The target is a CDGSH-type iron-binding zinc finger domain-containing protein from Betaproteobacteria: MKAMKITVLANGSYRVVGARQITQLFIQPNAQGLSWSYREGKAFPLQEEGSLLCRCGHSANKPYCDGSHQTTGFDGRVDATRADYFQQAQLQEGPVAALSDAEKLCAFARFCDAGGQIWNLVEQTDAQSIALAVREAEHCPAGRLKVWDIQSQEQISKEPDTQALYLLEDPKLHCSAALWVKAADALDVEGDKPYPVRERMTLCRCGASANKPFCDGSHASIKWQDGL

The starting design is a helical minibinder of 84 residues: QRFGGVPEPDLNPRTRQLLREFRQAMAALTVDNFEPMEAMLAELEAAEAEDDDDDDDEASRRAIRKMVIMARIALKYLRRRRRQ

This is the structural model for those sequences.
């Protein structure tokens, strides 16, 4: 099928080729107010030949770029490391499972707290605790957290293998959140080295990340809303 | 300064050297360059298999085991991504 490729334009938008739509996805809390599931919202069309998505956070025509990055003082420089996942992840071994954790990639979606903190859950031996740790890692949009079987060393938290793009929303925090990218084929940077692709990536669309192009949770700190 | 919950100076000299080499292999690890970690894993597995009946340094044995598990996990991840 058609490759989905994302290019970070110099001090500008994301150019996305090979995708036909992008869909809102709302983080839904459980009864305790902790991030638990997702609910779909409105879908927006994209052109497979190329669409320009707002990265500065200020487009009047979100999710599409309208040139506002040129006039709003947007600092679009990308300085996140090009390290592969395991170069930036730490491994925590439990008795039956291990957790890899690339903390710098956190997009502040908070699925890791839902049924117990994932770091405590992976220290347990019972199947229910491990299943909950796996669920929490799988729902984390950043791909920061992965759960592994100690004996087989196979990953037991599943990764997406089907291309998708989402505009994350966080109703609990009353803010809009990252651009969630699943199964992209490339993350290039105009005039610079590409990023290694991960199965899940959360890209900054609020304009304020200190870890561009990746989300760092700044959307919550500045209470950013996309107005959609 | 710590590895596997143990201060690094408390690990025996051989294990500290293996940890330094492991960190170098991890720093070089990409989907296009995983041979240093493959070589490192072979070395760690050999060290894990050695008969060390004289001084049962459990902290150093656990550190070597941890490095083996981390290397195996990282390589399985990268081999999967290379096929994609």
């Amino acid at each position: 099928m058609k490759a989905m490729k994302i290019t970070v334009l110099a001090n500008g938008s994301y150019r996305v080729v090979g995708a036909r739509q992008i869909t809102q996805l709302f983080i839904q809390p459980n009864a305790q107010g902790l991030s638990w599931s997702y609910r779909e919202g409105k879908a927006f069309p994209l052109q497979e030949e190329g669409s320009l998505l707002c990265r500065c956070g200020h487009s009047a025509n979100k999710p599409y770029c309208d040139g506002s990055h040129q006039t709003t003082g947007f600092d679009g420089r990308v300085d996140a490391t090009r390290a592969d996942y395991f170069q930036q992840a730490q491994l925590q071994e439990g008795p039956v499972a291990a957790l890899s954790d690339a903390e710098k990639l956190c997009a502040f979606a908070r699925f890791c707290d839902a049924g117990g903190q994932i770091w405590n859950l992976v220290e347990q031996t019972d199947a229910q605790s491990i299943a909950l740790a796996v669920r929490e890692a799988e729902h984390c949009p950043a791909g920061r957290l992965k759960v592994w079987d100690i004996q087989s060393q196979e990953q037991i938290s599943k990764e997406p293998d089907t291309q998708a793009l989402y505009l994350l929303e966080d109703p609990k925090l009353h803010c809009s959140a990252a651009l969630w990218v699943k199964a992209a084929d490339a993350l290039d940077v105009e005039g610079d080295k590409p990023y290694p692709v991960r199965e899940r990536m959360t890209l900054c669309r609020c304009g304020a990340s200190a870890n561009k192009p990746f989300c760092d949770g700044s959307h919550a700190s500045i209470k950013w809303q996309d107005g959609l | 300064q710590r590895f596997g919950g143990v201060p690094e100076p408390d690990l025996n000299p051989r294990t500290r050297q293996l940890l330094r080499e492991f960190r170098q292999a991890m720093a070089a690890l990409t989907v296009d360059n995983f041979e240093p970690m493959e070589a490192m894993l072979a070395e760690l597995e050999a060290a894990e298999a050695e008969d060390d009946d004289d001084d049962d340094d459990e902290a150093s044995r656990r550190a070597i085991r941890k490095m083996v598990i981390m290397a195996r996990i990282a390589l399985k991840y990268l081999r999967r991504r290379r096929r994609q």

Every structure here is a prediction, and the verdicts on binding come from computed assessments of those structures, not from measurement.

The binder sits on the target mainly through helix 3. Its M70, I73, A74 and Y77 cover a largely hydrophobic patch formed by the target's F86, L91 and W148. Further out, binder K76 and R80 form salt bridges with target E154 and E199. The end of helix 1 and the following loop add backbone hydrogen bonds to target D84 and Q87. Each candidate is made from the current lead, initially this design, and compared with it.

How does M26Q+I73M+K76Y rate as a change to binding?

Very harmful, the prediction says, and the candidate finds no reliable placement. In the lead, M26 and I73 both lie against target F86, while K76 pairs with E154. Glutamine adds polarity, methionine adds flexibility and tyrosine removes the charge, so any of them could be responsible.

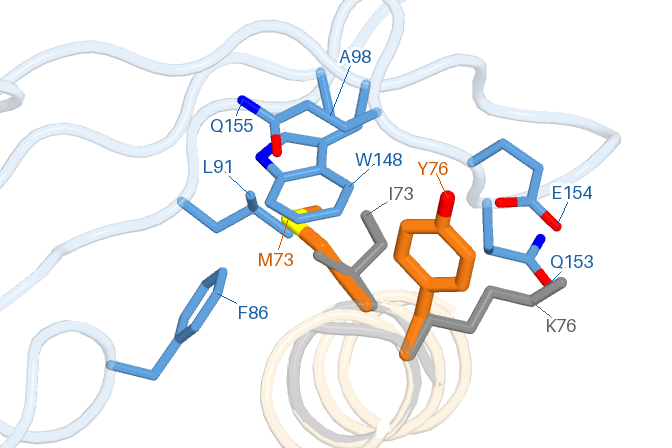
I73M and K76Y, laid onto the earlier design's pose near target F86, W148 and E154, with old side chains gray, new ones orange and target residues blue. The close-ups each come from a single predicted structure, whose polar contacts are dashed; the text goes by what most predictions agree on, which may be fewer bonds.

Does L29K+Y77K outperform the current lead?

No, it is predicted to fall far short, and its position on the target is uncertain. Y77 had rested against target Y85, F86, K146 and W148. Lysine plausibly suits that site poorly, lacking a ring and sharing the charge of K146, though the loop edit may also contribute.

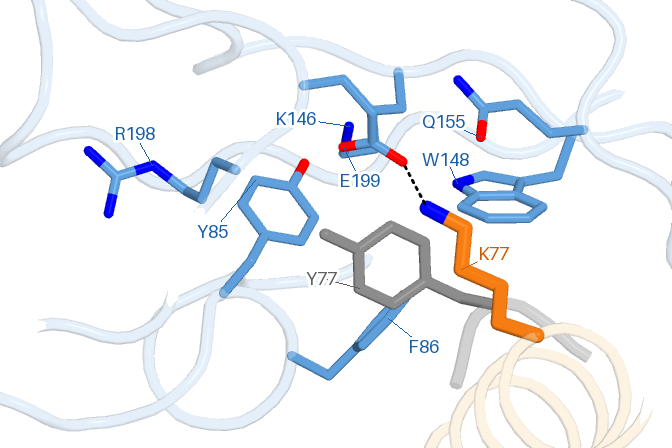
Y77K near target F86, K146 and W148.

Is binding impaired by A27D+K76Y+Y77F?

Yes, severely in the prediction, with no dependable docking. Phenylalanine keeps the ring at 77, but K76Y again removes the charge facing target E154, and A27D puts an acid where helix 1 meets target Q87. Their effects cannot be separated.

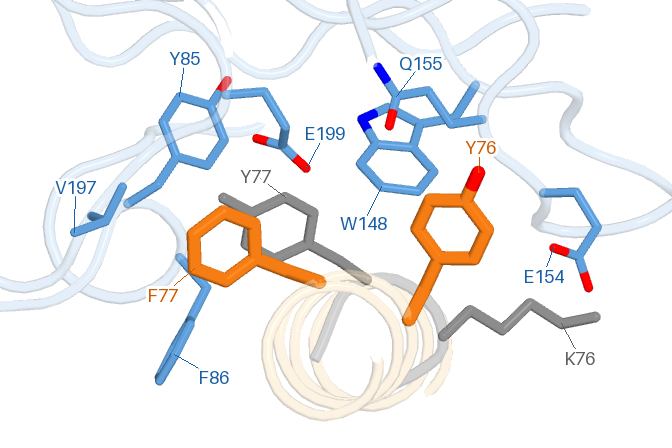
Y77F and K76Y near target F86, W148 and E154.

How does A27Q+T30V+K76R rate?

Harmful, most likely. Arginine keeps the salt bridge to target E154 but loses lysine's hydrogen bond to the S152 backbone. Q27 retains the backbone bond to target Q87, while in the loop V30 makes no lasting contact and V31 releases target D84. These losses may outweigh a new bridge from binder K66 to target E93.

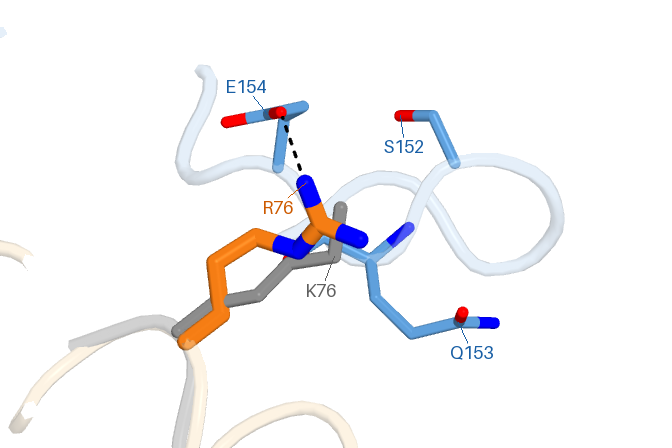
K76R beside target S152, Q153 and E154.

Does R72Q+R81H beat the current lead?

No, it is expected to underperform. Both new helix 3 residues form hydrogen bonds, Q72 with target Q153 and H81 with target E199. However, the shorter histidine no longer reaches the target's V197 backbone, and removing positive charges may be costly on a surface with several acids.

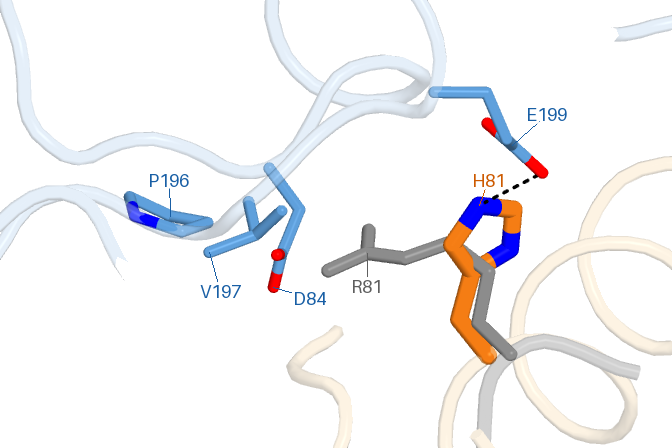
R81H near target V197 and E199.

Is binding weakened by F22M+R72A+I73F?

Yes, in the model. Position 22 stays off the interface and A72 still touches target Q153. F73 extends its reach to target A98 and I150, but binder M26, K66 and I69 lose contacts, and R80 comes near the target's like-charged K146. The larger ring may be displacing its neighbours.

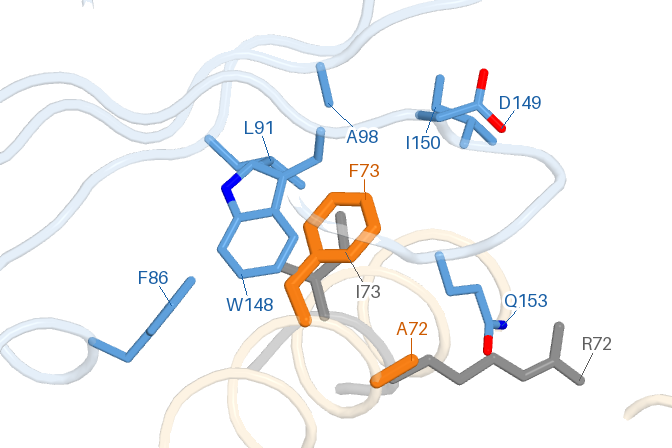
I73F and R72A near target F86, L91, W148 and Q153.

How does R23N+M26I+L78Y rate?

Beneficial, by prediction, and it becomes the current lead. L78 in helix 3 had no lasting contact, whereas tyrosine lies against target D84 and F86 and hydrogen-bonds to D84 and the F86 backbone. Binder R81 also gains a salt bridge to target E199. Since N23 stays clear of the target and I26 only grazes it, the tyrosine's ring and hydroxyl are the likeliest explanation, though not tested alone.

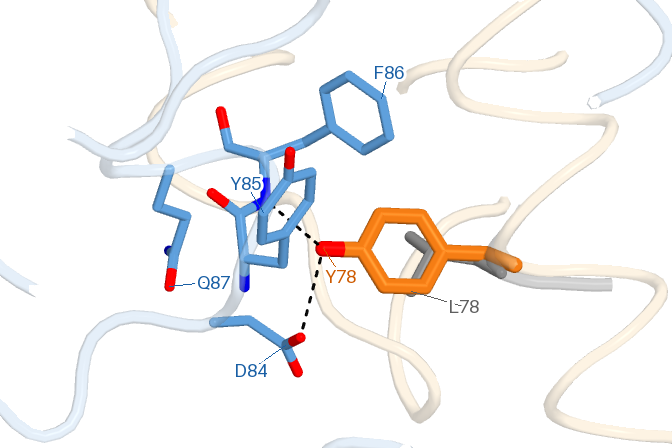
L78Y beside target D84, Y85 and F86.

Does I26L+R72Y+Y77R outperform the new lead?

No, it is predicted to do far worse, with no trustworthy placement. In this lead, Y77 touches target F86, K146 and W148 and hydrogen-bonds to E199. Arginine, like lysine earlier, replaces that ring with a positive chain near K146, a plausible cause among the three edits.

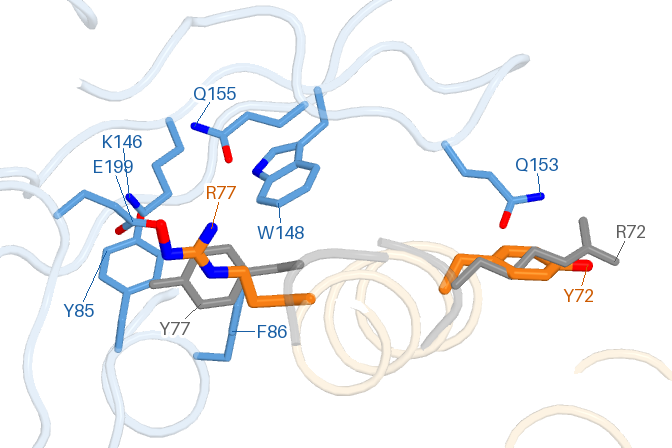
Y77R and R72Y near target K146, W148 and Q153.

Is binding impaired by Q1E+R2V+Y77M?

Yes, the modelled loss is large. The first two positions scarcely meet the target before or after. M77 keeps contact with target F86 and W148 but gives up K146 and E199, and binder R80 loses its bridge to E199 too. Hydrophobicity alone seems insufficient at 77.

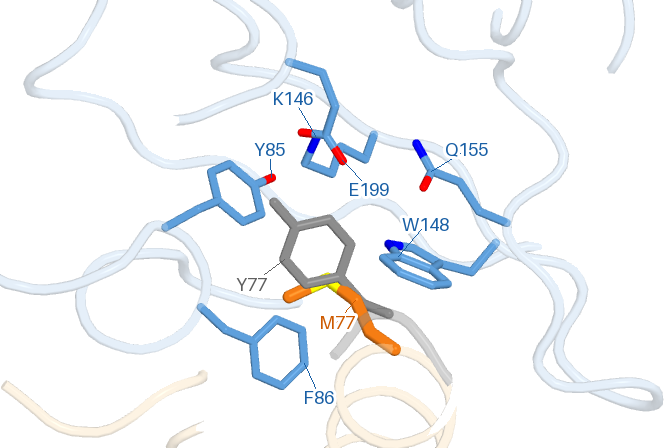
Y77M near target F86, W148 and E199.

How does A27E+K66S+Y77L rate?

Very harmful, most likely. E27 keeps the backbone bond to target Q87, and S66 gains a hydrogen bond to target E93. L77, however, holds none of tyrosine's contacts, and binder I73 slips off target L91. Leucine is probably too short to fill the site.

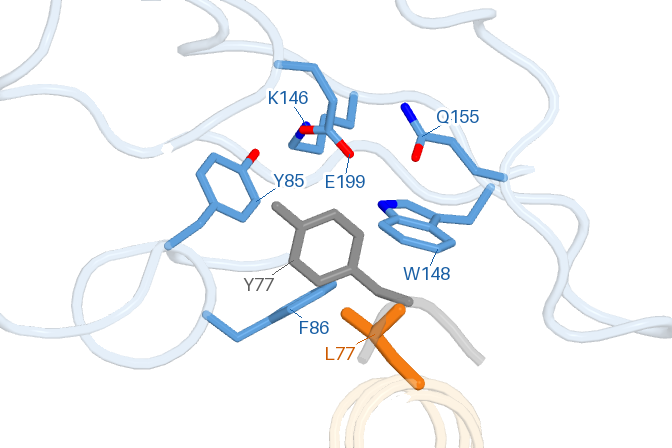
Y77L near target F86, K146 and W148.

Does L29A+V31L improve on the current lead?

No, they are predicted to perform alike, so the lead stays. These loop positions had only brushed the target, and now their backbones hydrogen-bond to its Q87 and D84. Binder Y77 meanwhile loses target K146 and E199, which may cancel the gain.

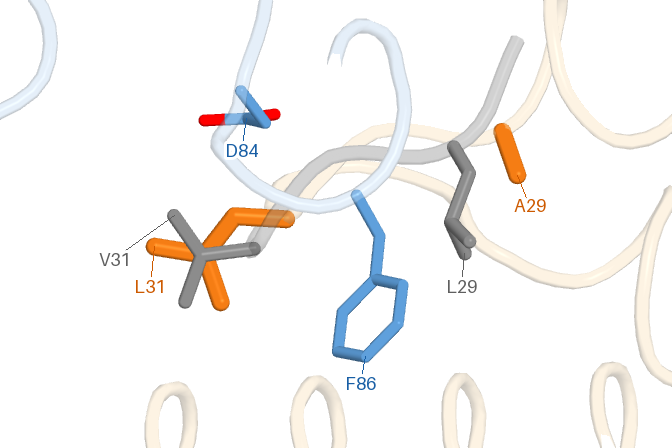
L29A and V31L near target D84 and F86.

Is binding impaired by A28N+L29I+R80Y?

No, predicted binding is preserved, though the edits are not carried forward. Y80 in helix 3 abandons arginine's links to target Q155 and E199. N28 remains marginal, while I29 settles against target F86 and bonds through its backbone to Q87. Either the loop compensates or R80 is fairly dispensable.

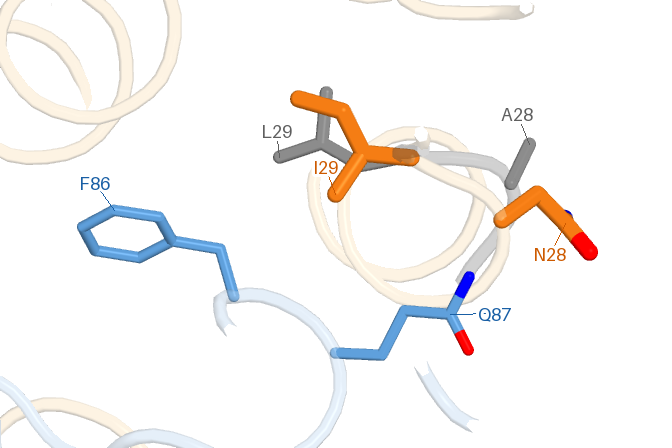
L29I and A28N near target F86 and Q87.

How does I69N+R72Y+R81W rate?

Strongly harmful in the prediction. N69 gains a hydrogen bond to target E93, and Y72 still meets Q153. Tryptophan spreads over target V197, R198 and E199 but forfeits arginine's backbone hydrogen bond and salt bridge, while binder Y78 loses its bond to target D84. Bulk seems a poor substitute for charge at 81.

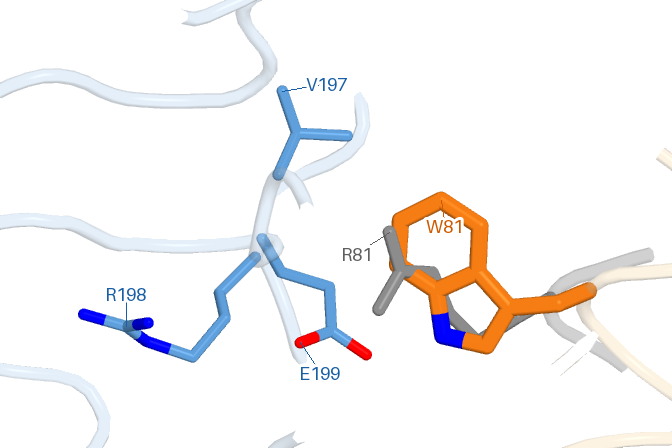
R81W against target V197, R198 and E199.

Does I26N+A27Y+I69Y outperform the current lead?

No, it is expected to lag far behind. Y69 in helix 3 turns glancing contact into broad coverage, including target L91, E93 and I150. The helix 1 edits leave their contacts unchanged, though binder T30 leaves target D84 and R81 loses its salt bridge. The contacts do not readily explain so large a drop.

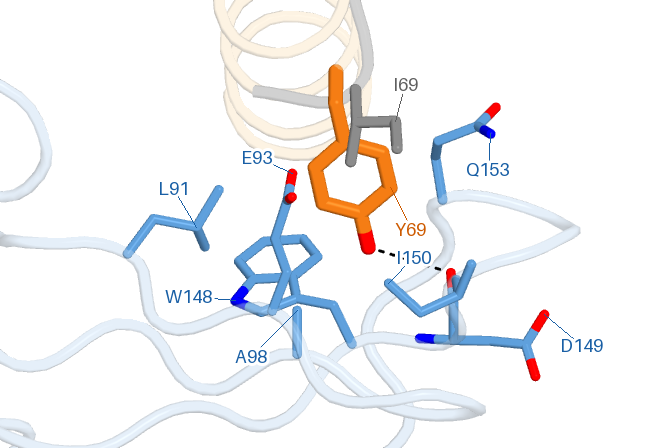
I69Y among target L91, E93, A98 and I150.

Is binding impaired by G4Q+I69L?

Not at all; it is predicted to be enhanced, and this candidate becomes the lead. In the binder's N-terminal loop, glutamine reaches target L91 and hydrogen-bonds to its backbone, where glycine made no lasting contact. L69 nestles against target L91, E93 and I150, and binder M70 gains F86. Leucine's branching may fit better than isoleucine's, but either edit could carry the gain.

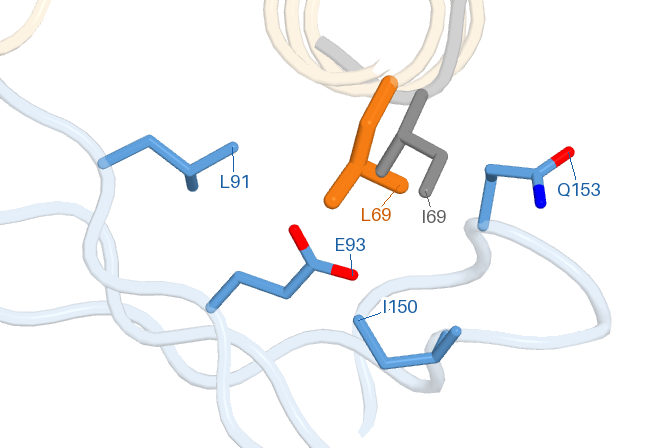
I69L against target L91, E93 and I150.

How does A27H+T30K+R81W rate?

Very harmful, the model suggests. H27 still bonds to target Q87, but K30 loses threonine's contact with D84. W81 touches target E199 without arginine's salt bridge or bond to V197, and binder Y78 loses its hydrogen bonds to the target backbone. As before, tryptophan may unsettle this end of helix 3.

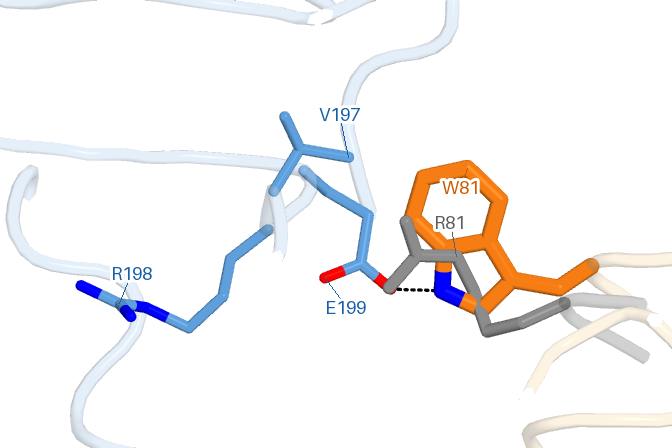
R81W near target V197, R198 and E199.

Does K76A+Y78H outperform the current lead?

No, it is predicted to underperform. Alanine cannot bridge to target E154. Histidine keeps the hydrogen bond to target D84 but loses tyrosine's contact with F86 and its bonds to the Y85 and F86 backbone. Both shorter side chains probably contribute.

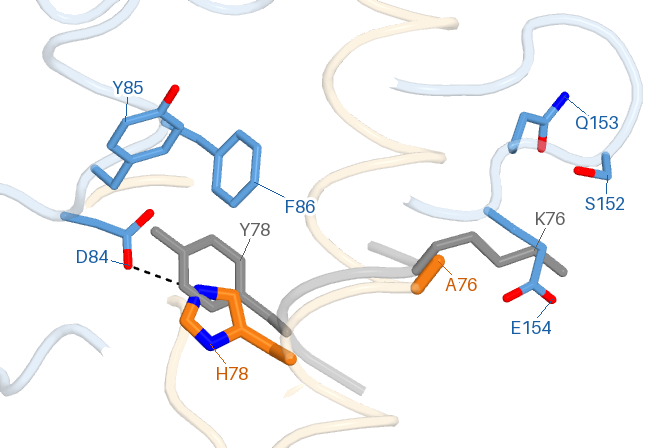
Y78H and K76A near target D84, F86 and E154.

The best design overall carries G4Q+R23N+M26I+I69L+L78Y. It has a confidently modelled interface and is predicted to bind far better than the start: QRFQGVPEPDLNPRTRQLLREFNQAIAALTVDNFEPMEAMLAELEAAEAEDDDDDDDEASRRAIRKMVLMARIALKYYRRRRRQ

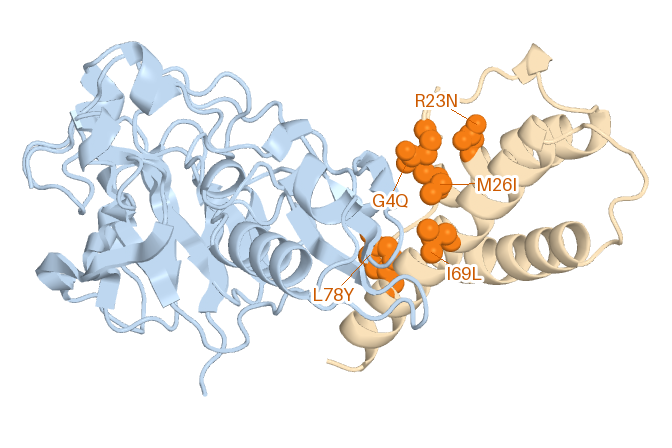
The final complex, with the target pale blue, the binder pale orange and side chains that differ from the start as orange spheres.

What does this target want from a binder?

The predictions favor a helix with moderately sized hydrophobic side chains, L69, M70 and I73, over the patch formed by target F86, L91, W148 and I150. They favor tyrosines at 77 and 78, combining ring contact at target F86 with hydrogen bonds to E199 and D84 respectively. At the rim they favor K76 facing target E154, R81 reaching V197 and E199, and glutamine at 4 for the L91 backbone.

Binder positions 28, 29, 31 and 80 appear more tolerant. The predictions argue against replacing Y77, removing the charge at 76 or 81, and placing aromatic rings at 69 or 73, even when those add contacts. Because edits always came in groups, each preference remains an inference.